Nanobody designs against a gene transfer agent family protein from Asticcacaulis

Target: MTIKARGGDFVTIDGGKHAVLLTLRGLAAVEDESGFNGVDEIAVAVLNAHVKTFNRLLVECLVDGGLEREAATVLNVSSAEFQAAFQVVKTLVMQLFPKKAGAGGGEKVRKTPGATSGPTG

Starting nanobody, numbered sequentially: QVQLVESGGGLVQSGDSLRLSCTASGRIFIFFEVGWYRQAPGKRRELVADINVFGEINYADSVKGRFTISRDNTKDTVYLQMNSLKPEDTAVYYCNADRRWSGLDYWGKGTQVTVSS

The two are predicted to dock like this:
Amino acid sequence: MTIKARGGDFVTIDGGKHAVLLTLRGLAAVEDESGFNGVDEIAVAVLNAHVKTFNRLLVECLVDGGLEREAATVLNVSSAEFQAAFQVVKTLVMQLFPKKAGAGGGEKVRKTPGATSGPTG
Amino acid sequence: QVQLVESGGGLVQSGDSLRLSCTASGRIFIFFEVGWYRQAPGKRRELVADINVFGEINYADSVKGRFTISRDNTKDTVYLQMNSLKPEDTAVYYCNADRRWSGLDYWGKGTQVTVSS
Repeated sequence: MTIKARGGDFVTIDGGKHAVLLTLRGLAAVEDESGFNGVDEIAVAVLNAHVKTFNRLLVECLVDGGLEREAATVLNVSSAEFQAAFQVVKTLVMQLFPKKAGAGGGEKVRKTPGATSGPTG
Repeated sequence: QVQLVESGGGLVQSGDSLRLSCTASGRIFIFFEVGWYRQAPGKRRELVADINVFGEINYADSVKGRFTISRDNTKDTVYLQMNSLKPEDTAVYYCNADRRWSGLDYWGKGTQVTVSS
């Protein structure tokens, strides 16, 4: 199964093409190291181009894409490659926030709701 | 926790405009997907518009081109500008703030919008 079929993509670093795959394992690793409270906070940090968060998430995505961890940790995204790599990683993170369904399509978790039908929530 | 307070509803005529506001108490609006839903009598609550944490906006087809959603994270406020209102837009409009991956989901009490023909 190709990386694209698994929801992954490719980044170019030092002229080399590398597979990246975003998984719950990688997100948990970022969450643990950085003290984020959940995926929502990681996503906002990536959106704001928080460099430490972006780099750590990229390392985890490279590992899950098949690169050996030691190799992934020594790769360095040049300033010339940053914008393209950032867009790839951002797109992967955006897949975690699919558009909400229209009327009546909610899949939200709520504490003991008052049996109201309707949107997620 | 988060409490949402809507304002701006009312009775207007077809073709008029209204602007709804929803202000969150309790902070950290930036981690939430925020939006507006509406429910007409006898109907299910439906999505009108939302903005995710990336700023991507999603509108129901029935309001595209007429409604504009925006958010101001410095004021923890989300807005819905409703132009060219139609009687079919008559509903209670609810503000929603949803933290997708934490299971936290908050709703306002709703504000009535009535559009007379």

All structures here were computed, and each change in binding is a model's estimate rather than a measurement.

1. The first design combined Phe31Tyr, Glu56Trp and Arg100Lys. Phe31 in CDR1 lay against target Asp40, Glu41 and Val44, and Glu56 in CDR2 touched target Met94. Arg100 in CDR3 met target Phe97 and hydrogen-bonded to Asp40 and the Pro98 backbone. The design ranked lower than the start. Tyr31 kept the same neighbours, but Trp56 only grazed Met94 and Lys100 lost the Pro98 bond, so the new side chains apparently added little in this pose.

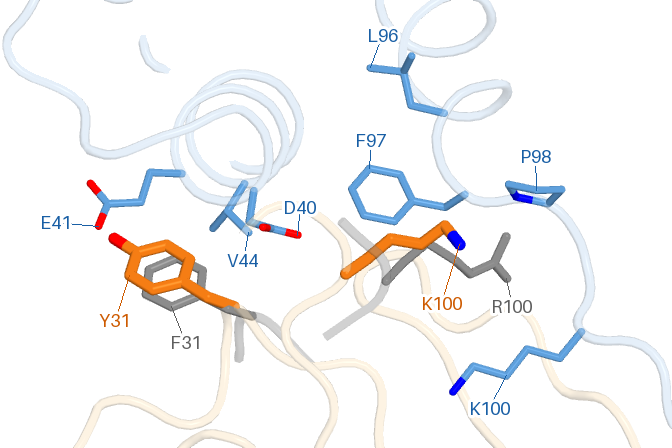
Arg100Lys and Phe31Tyr near target Asp40, Glu41, Val44 and Phe97, with old side chains gray, new ones orange and target residues blue. The close-ups each come from a single predicted structure, whose polar contacts are dashed; the text follows the consensus of the predictions, so the two can differ.

2. Phe29Tyr, Phe54Tyr and Arg100Gly came next. Phe29 had no steady partner, Phe54 covered a largely hydrophobic target patch including Leu47, Val93, Met94 and Phe97, and Arg100 sat beside Phe97. The modelled interaction got weaker. The nanobody docked differently, with Tyr29 near target Phe36 and Asn48, and Tyr54 on Leu47, Met94 and Lys99. Gly100 held nothing, and its flexibility may have loosened CDR3.

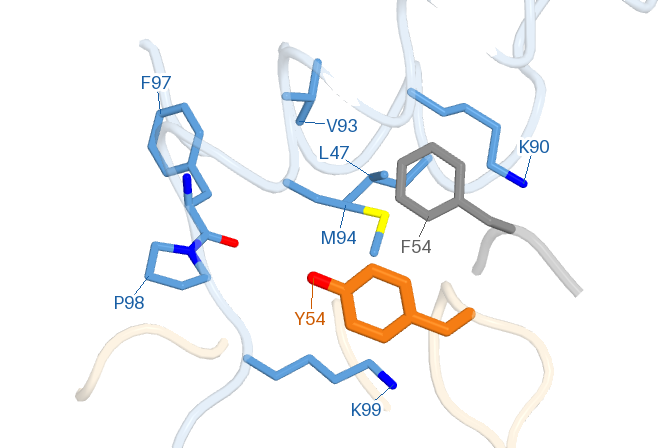
Phe54Tyr beside target Leu47, Val93, Met94 and Phe97.

3. Phe54Ala, Glu56Trp and Asn58Tyr all fell in CDR2. Phe54 covered the hydrophobic patch, Glu56 touched target Met94, and Asn58 met target Lys99 and the Lys100 backbone. This design was expected to enhance affinity and became the incumbent. In a new pose, Ala54 touched only Met94, Trp56 reached target Lys99 and Arg110, and Tyr58 lay against target Lys100. Aromatic rings suit long, positively charged side chains, and shrinking residue 54 may have allowed this arrangement.

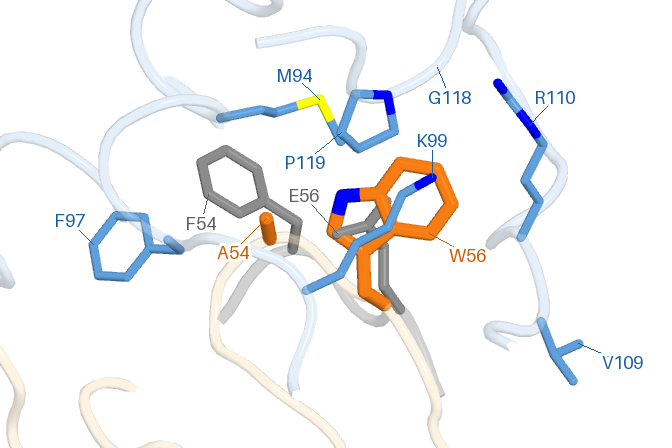
Phe54Ala and Glu56Trp with target Met94, Phe97, Lys99 and Arg110.

4. Asn52Leu, Val53Phe and Ile57Pro also altered CDR2. Asn52 hydrogen-bonded to the backbone of target Phe97 and Pro98, Val53 touched Phe97, and Ile57 made a main-chain bond with target Val109. The changes were predicted to destabilize the complex. Leu52 and Phe53 found hydrophobic partners, but Pro57 lost contact, and the salt bridge from binder Glu33 to target Lys100 disappeared. The added hydrophobic contact probably could not repay the lost polar bonds.

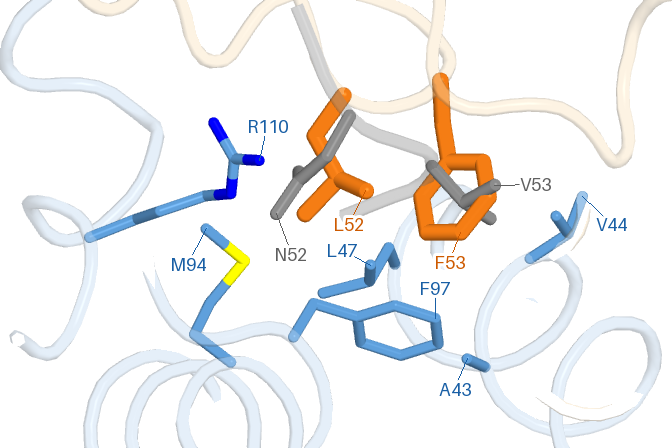
Val53Phe and Asn52Leu among target Val44, Leu47, Met94 and Phe97.

5. Asp50Leu, Trp56Thr and Arg100Tyr replaced CDR2 residues touching target Lys100 (Asp50) and Lys99 and Arg110 (Trp56), along with the arginine beside target Leu96, Phe97 and Pro98. The result was expected to be a weaker binder. In a different pose, Tyr100 extended to target Thr112 and Pro113, but Thr56 had no steady partner. Leu50 still met the lysine, though without a complementary charge. Either that or the missing indole could have mattered.

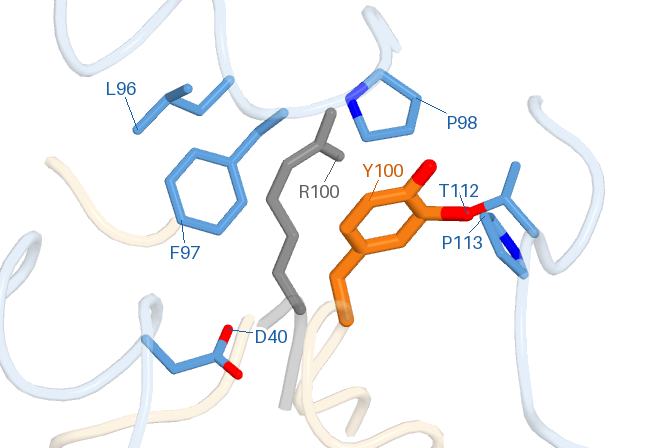
Arg100Tyr with target Phe97, Pro98, Thr112 and Pro113.

6. Ile28Thr changed a CDR1 residue with no steady contact, while Arg100Lys removed the arginine that bonded to the target's Leu96 backbone and touched Phe97 and Pro98. The design ranked higher and took over as incumbent. Thr28 stayed clear of the target, binder Lys100 kept only Phe97, and Trp56 let go of target Arg110. These contacts do not explain the gain.

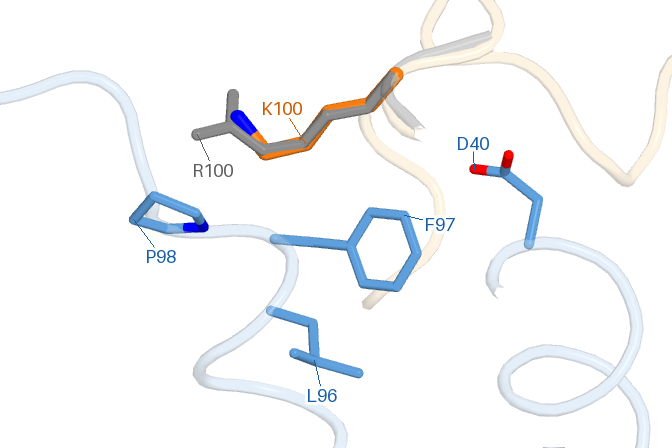
Arg100Lys beside target Leu96, Phe97 and Pro98.

7. Tyr58His and Lys100Ser shortened the binder side chains resting on target Lys100 and Phe97, respectively. Predicted affinity fell sharply. Both replacements kept those partners, and binder Asp50 gained a salt bridge to the lysine. However, the pose shifted, and hydrogen bonds from binder Asn52 to target Pro98 and from binder Ser102 to target Asp40 were lost. The larger residues may have helped keep both loops seated.

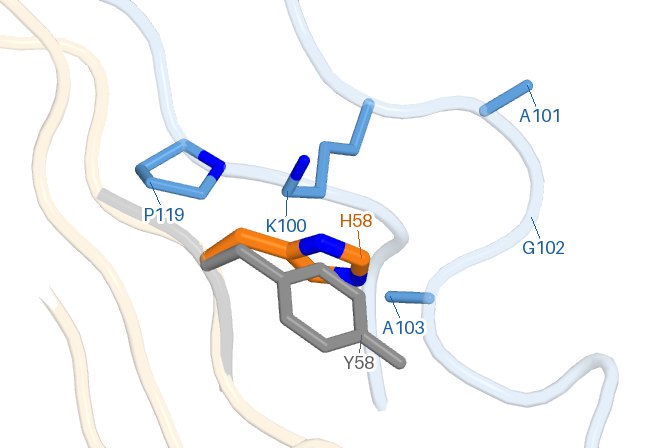
Tyr58His beside target Lys100, Ala101 and Gly102.

8. Ile30Met, Asp98Glu and Lys100Arg were conservative changes. Ile30 in CDR1 touched target Val44, Asp98 in CDR3 had no steady partner, and Lys100 touched target Phe97. The ranking was essentially unchanged, so the incumbent stayed. Met30 kept Val44, Glu98 remained free, and Arg100 added hydrogen bonds to target Asp40 and Leu96. Either long, basic residue seemed acceptable at binder position 100.

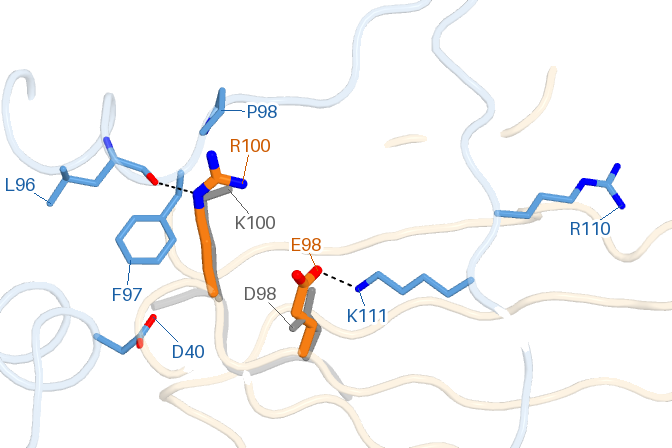
Lys100Arg and Asp98Glu with target Asp40, Leu96, Phe97 and Pro98.

9. Phe31Tyr, Phe32Tyr and Asp105Asn followed. Only Phe31 had steady target contacts, with Asp40, Glu41 and Val44. The modelled interaction got stronger, making this the incumbent. Tyr31 kept those neighbours, the other two stayed off the interface, and binder Tyr58 gained target Gly102. A hydroxyl may suit the acidic surroundings of residue 31, but the individual contributions could not be separated.

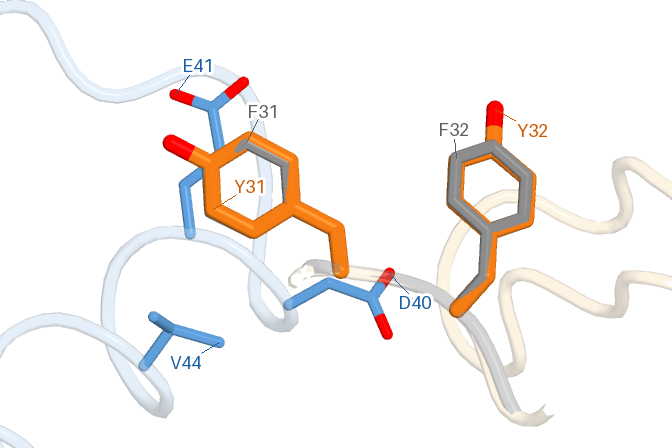
Phe31Tyr and Phe32Tyr near target Asp40, Glu41 and Val44.

10. Asn52Lys and Trp56Phe replaced the asparagine bonded to the target's Phe97 and Pro98 backbone and the tryptophan now lying on target Met94 and Lys99. The pair was expected to reduce affinity greatly. Lys52 kept only the Pro98 bond, Phe56 lost Lys99, and binder Asp50 and Tyr58 came off target Lys100. CDR2 probably fitted this stretch better with a compact amide and the larger ring.

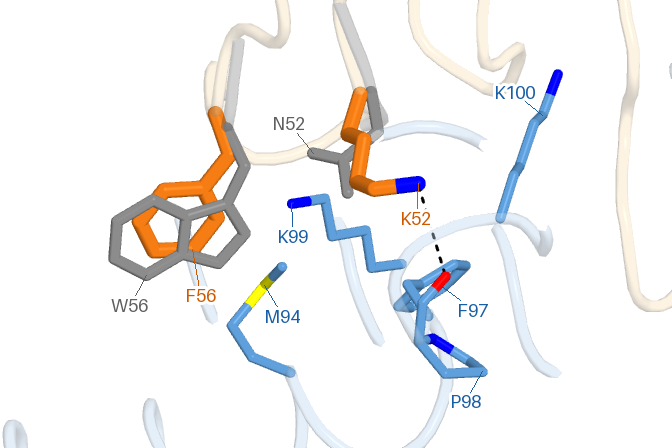
Asn52Lys and Trp56Phe against target Met94, Phe97, Pro98 and Lys99.

11. Gly55Glu and Ile57Glu added acids at CDR2 positions then without steady contacts. Arg99His replaced the CDR3 arginine that formed salt bridges with target Asp40 and Glu41 and bonded to the Asn37 backbone. This design ranked far lower. Glu55 found no partner and Glu57 paired with target Arg110, while His99 retained only Asp40. Histidine, shorter and mostly neutral, was likely a poor match for the two acids.

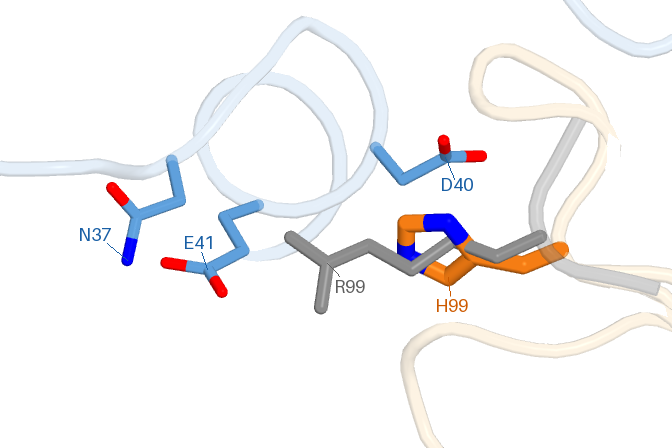
Arg99His facing target Asn37, Asp40 and Glu41.

12. Tyr31Phe, Trp56Glu and Tyr58Asn restored three starting residues. Tyr31 had touched target Asp40, Glu41 and Val44, Trp56 had met Met94 and Lys99, and Tyr58 had met Lys100 and Gly102. The modelled interaction became much weaker. Phe31 kept its neighbours, but Glu56 touched only Met94 and Asn58 only Ala103. Losing the rings against the two target lysines was a plausible cause.

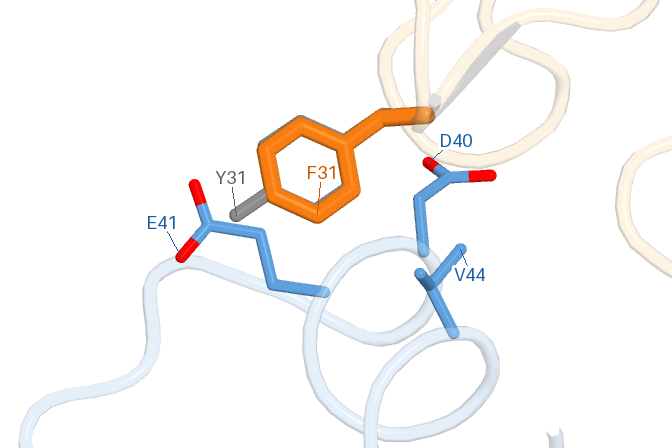
Tyr31Phe beside target Asp40, Glu41 and Val44.

13. Tyr31His and Val53Arg changed the residues next to the target's Asp40–Val44 helix and its Phe97, respectively. The design was expected to be a far weaker binder. It could not be placed reliably on the target, leaving no contacts to interpret. A long, charged arginine may have fitted poorly where valine had met the phenylalanine ring.

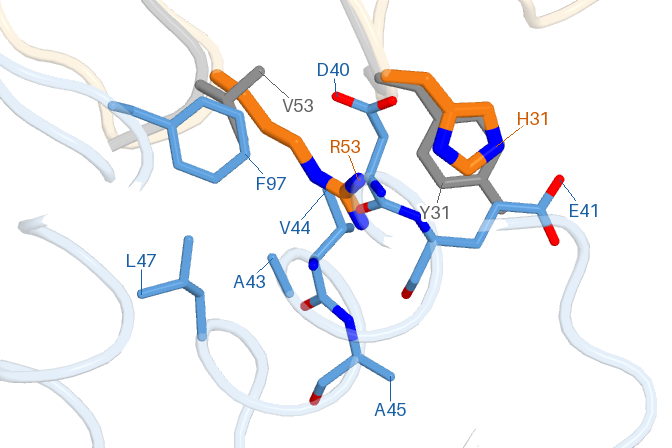
Val53Arg and Tyr31His overlaid on the incumbent's pose, near target Asp40, Val44 and Phe97.

14. Tyr58Asp and Lys100Gln removed the ring on target Lys100 and Gly102 and the binder lysine on target Leu96 and Phe97. They were predicted to destabilize the complex severely. Asp58 only brushed the target lysine despite its opposite charge. Gln100 bonded to the Leu96 backbone but lost Phe97, and binder Ser102 lost a bond to target Asp40. Residue 58 seemed to need surface area more than charge.

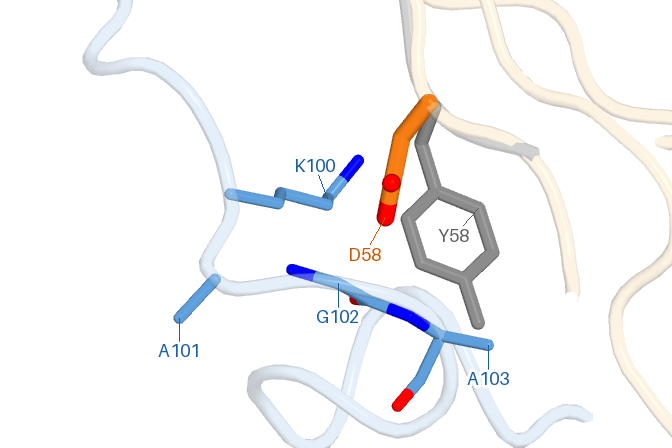
Tyr58Asp near target Lys100, Gly102 and Ala103.

15. Tyr31Lys, Tyr58Gln and Ser102Tyr altered all three CDRs. Tyr31 lay on the target's acidic helix, Tyr58 touched target Lys100 and Gly102, and Ser102 hydrogen-bonded to target Asp40 through both backbone and side chain. Expected affinity dropped steeply. No dependable pose emerged, so the cause was uncertain, although a bulky ring at residue 102 could have crowded Asp40.

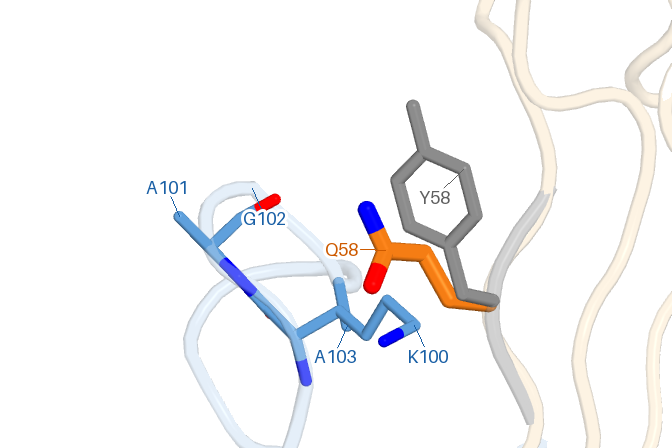
Tyr58Gln overlaid on the incumbent's pose, beside target Lys100 and Gly102.

16. Val53Ile and Tyr58Phe made modest changes beside target Phe97 and Lys100, respectively. Trp101Ser removed a CDR3 ring that touched target Val39, Asp40, Leu96 and Phe97 and bonded to the Leu96 backbone. The design ranked much lower. Ile53 and Phe58 kept their main partners, but Ser101 held only Asp40. Binder Asn52, Arg99 and Ser102 each lost a hydrogen bond, and the Lys100 residues of the two chains drew close, like charge to like. The tryptophan had probably anchored the loop.

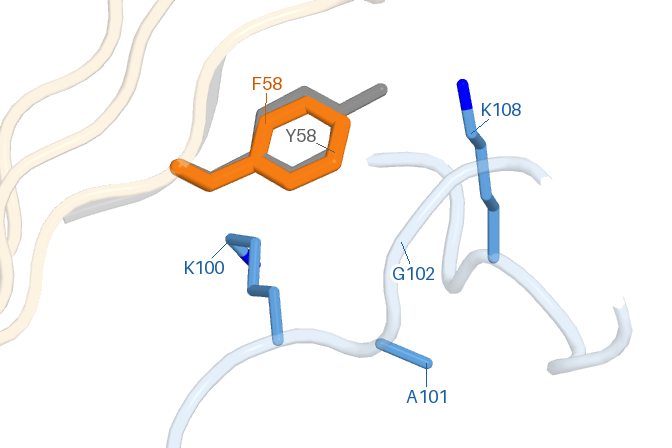
Tyr58Phe with target Lys100, Gly102 and Lys108.

Design 9 was the best overall, ranking far above the start with a confidently predicted interface. It carried Ile28Thr, Phe31Tyr, Phe32Tyr, Phe54Ala, Glu56Trp, Asn58Tyr, Arg100Lys and Asp105Asn. Three of these had ranked lower together in design 1, which suggested that their value depended on the surrounding residues.

Final sequence: QVQLVESGGGLVQSGDSLRLSCTASGRTFIYYEVGWYRQAPGKRRELVADINVAGWIYYADSVKGRFTISRDNTKDTVYLQMNSLKPEDTAVYYCNADRKWSGLNYWGKGTQVTVSS

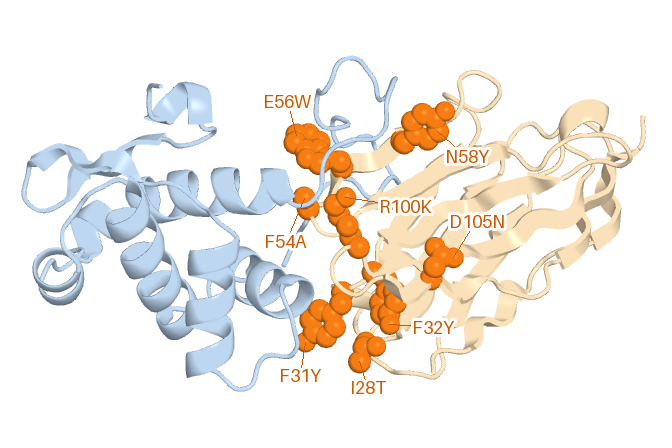
The final complex, with the target pale blue, the nanobody pale orange and side chains that differ from the start as orange spheres.

Because changes always came in groups, preferences at single positions remain inferences. In CDR3, the predictions favored Arg99 against target Asp40 and Glu41, Trp101 on Val39, Leu96 and Phe97, a small Ser102 bonding to Asp40, and lysine or arginine at position 100. In CDR1, they favored tyrosine or phenylalanine at 31 against the acidic helix.

In CDR2, they favored Asn52 for the target backbone, small hydrophobic residues at 53 and 54, Trp56 on target Met94 and Lys99, and Tyr58 on target Lys100, with binder Glu33 and Asp50 near that lysine. They argued against shrinking the side chains at 56, 58, 99 or 101, placing positive charge at 52 or 53, and giving up hydrogen bonds to the target backbone for hydrophobic bulk.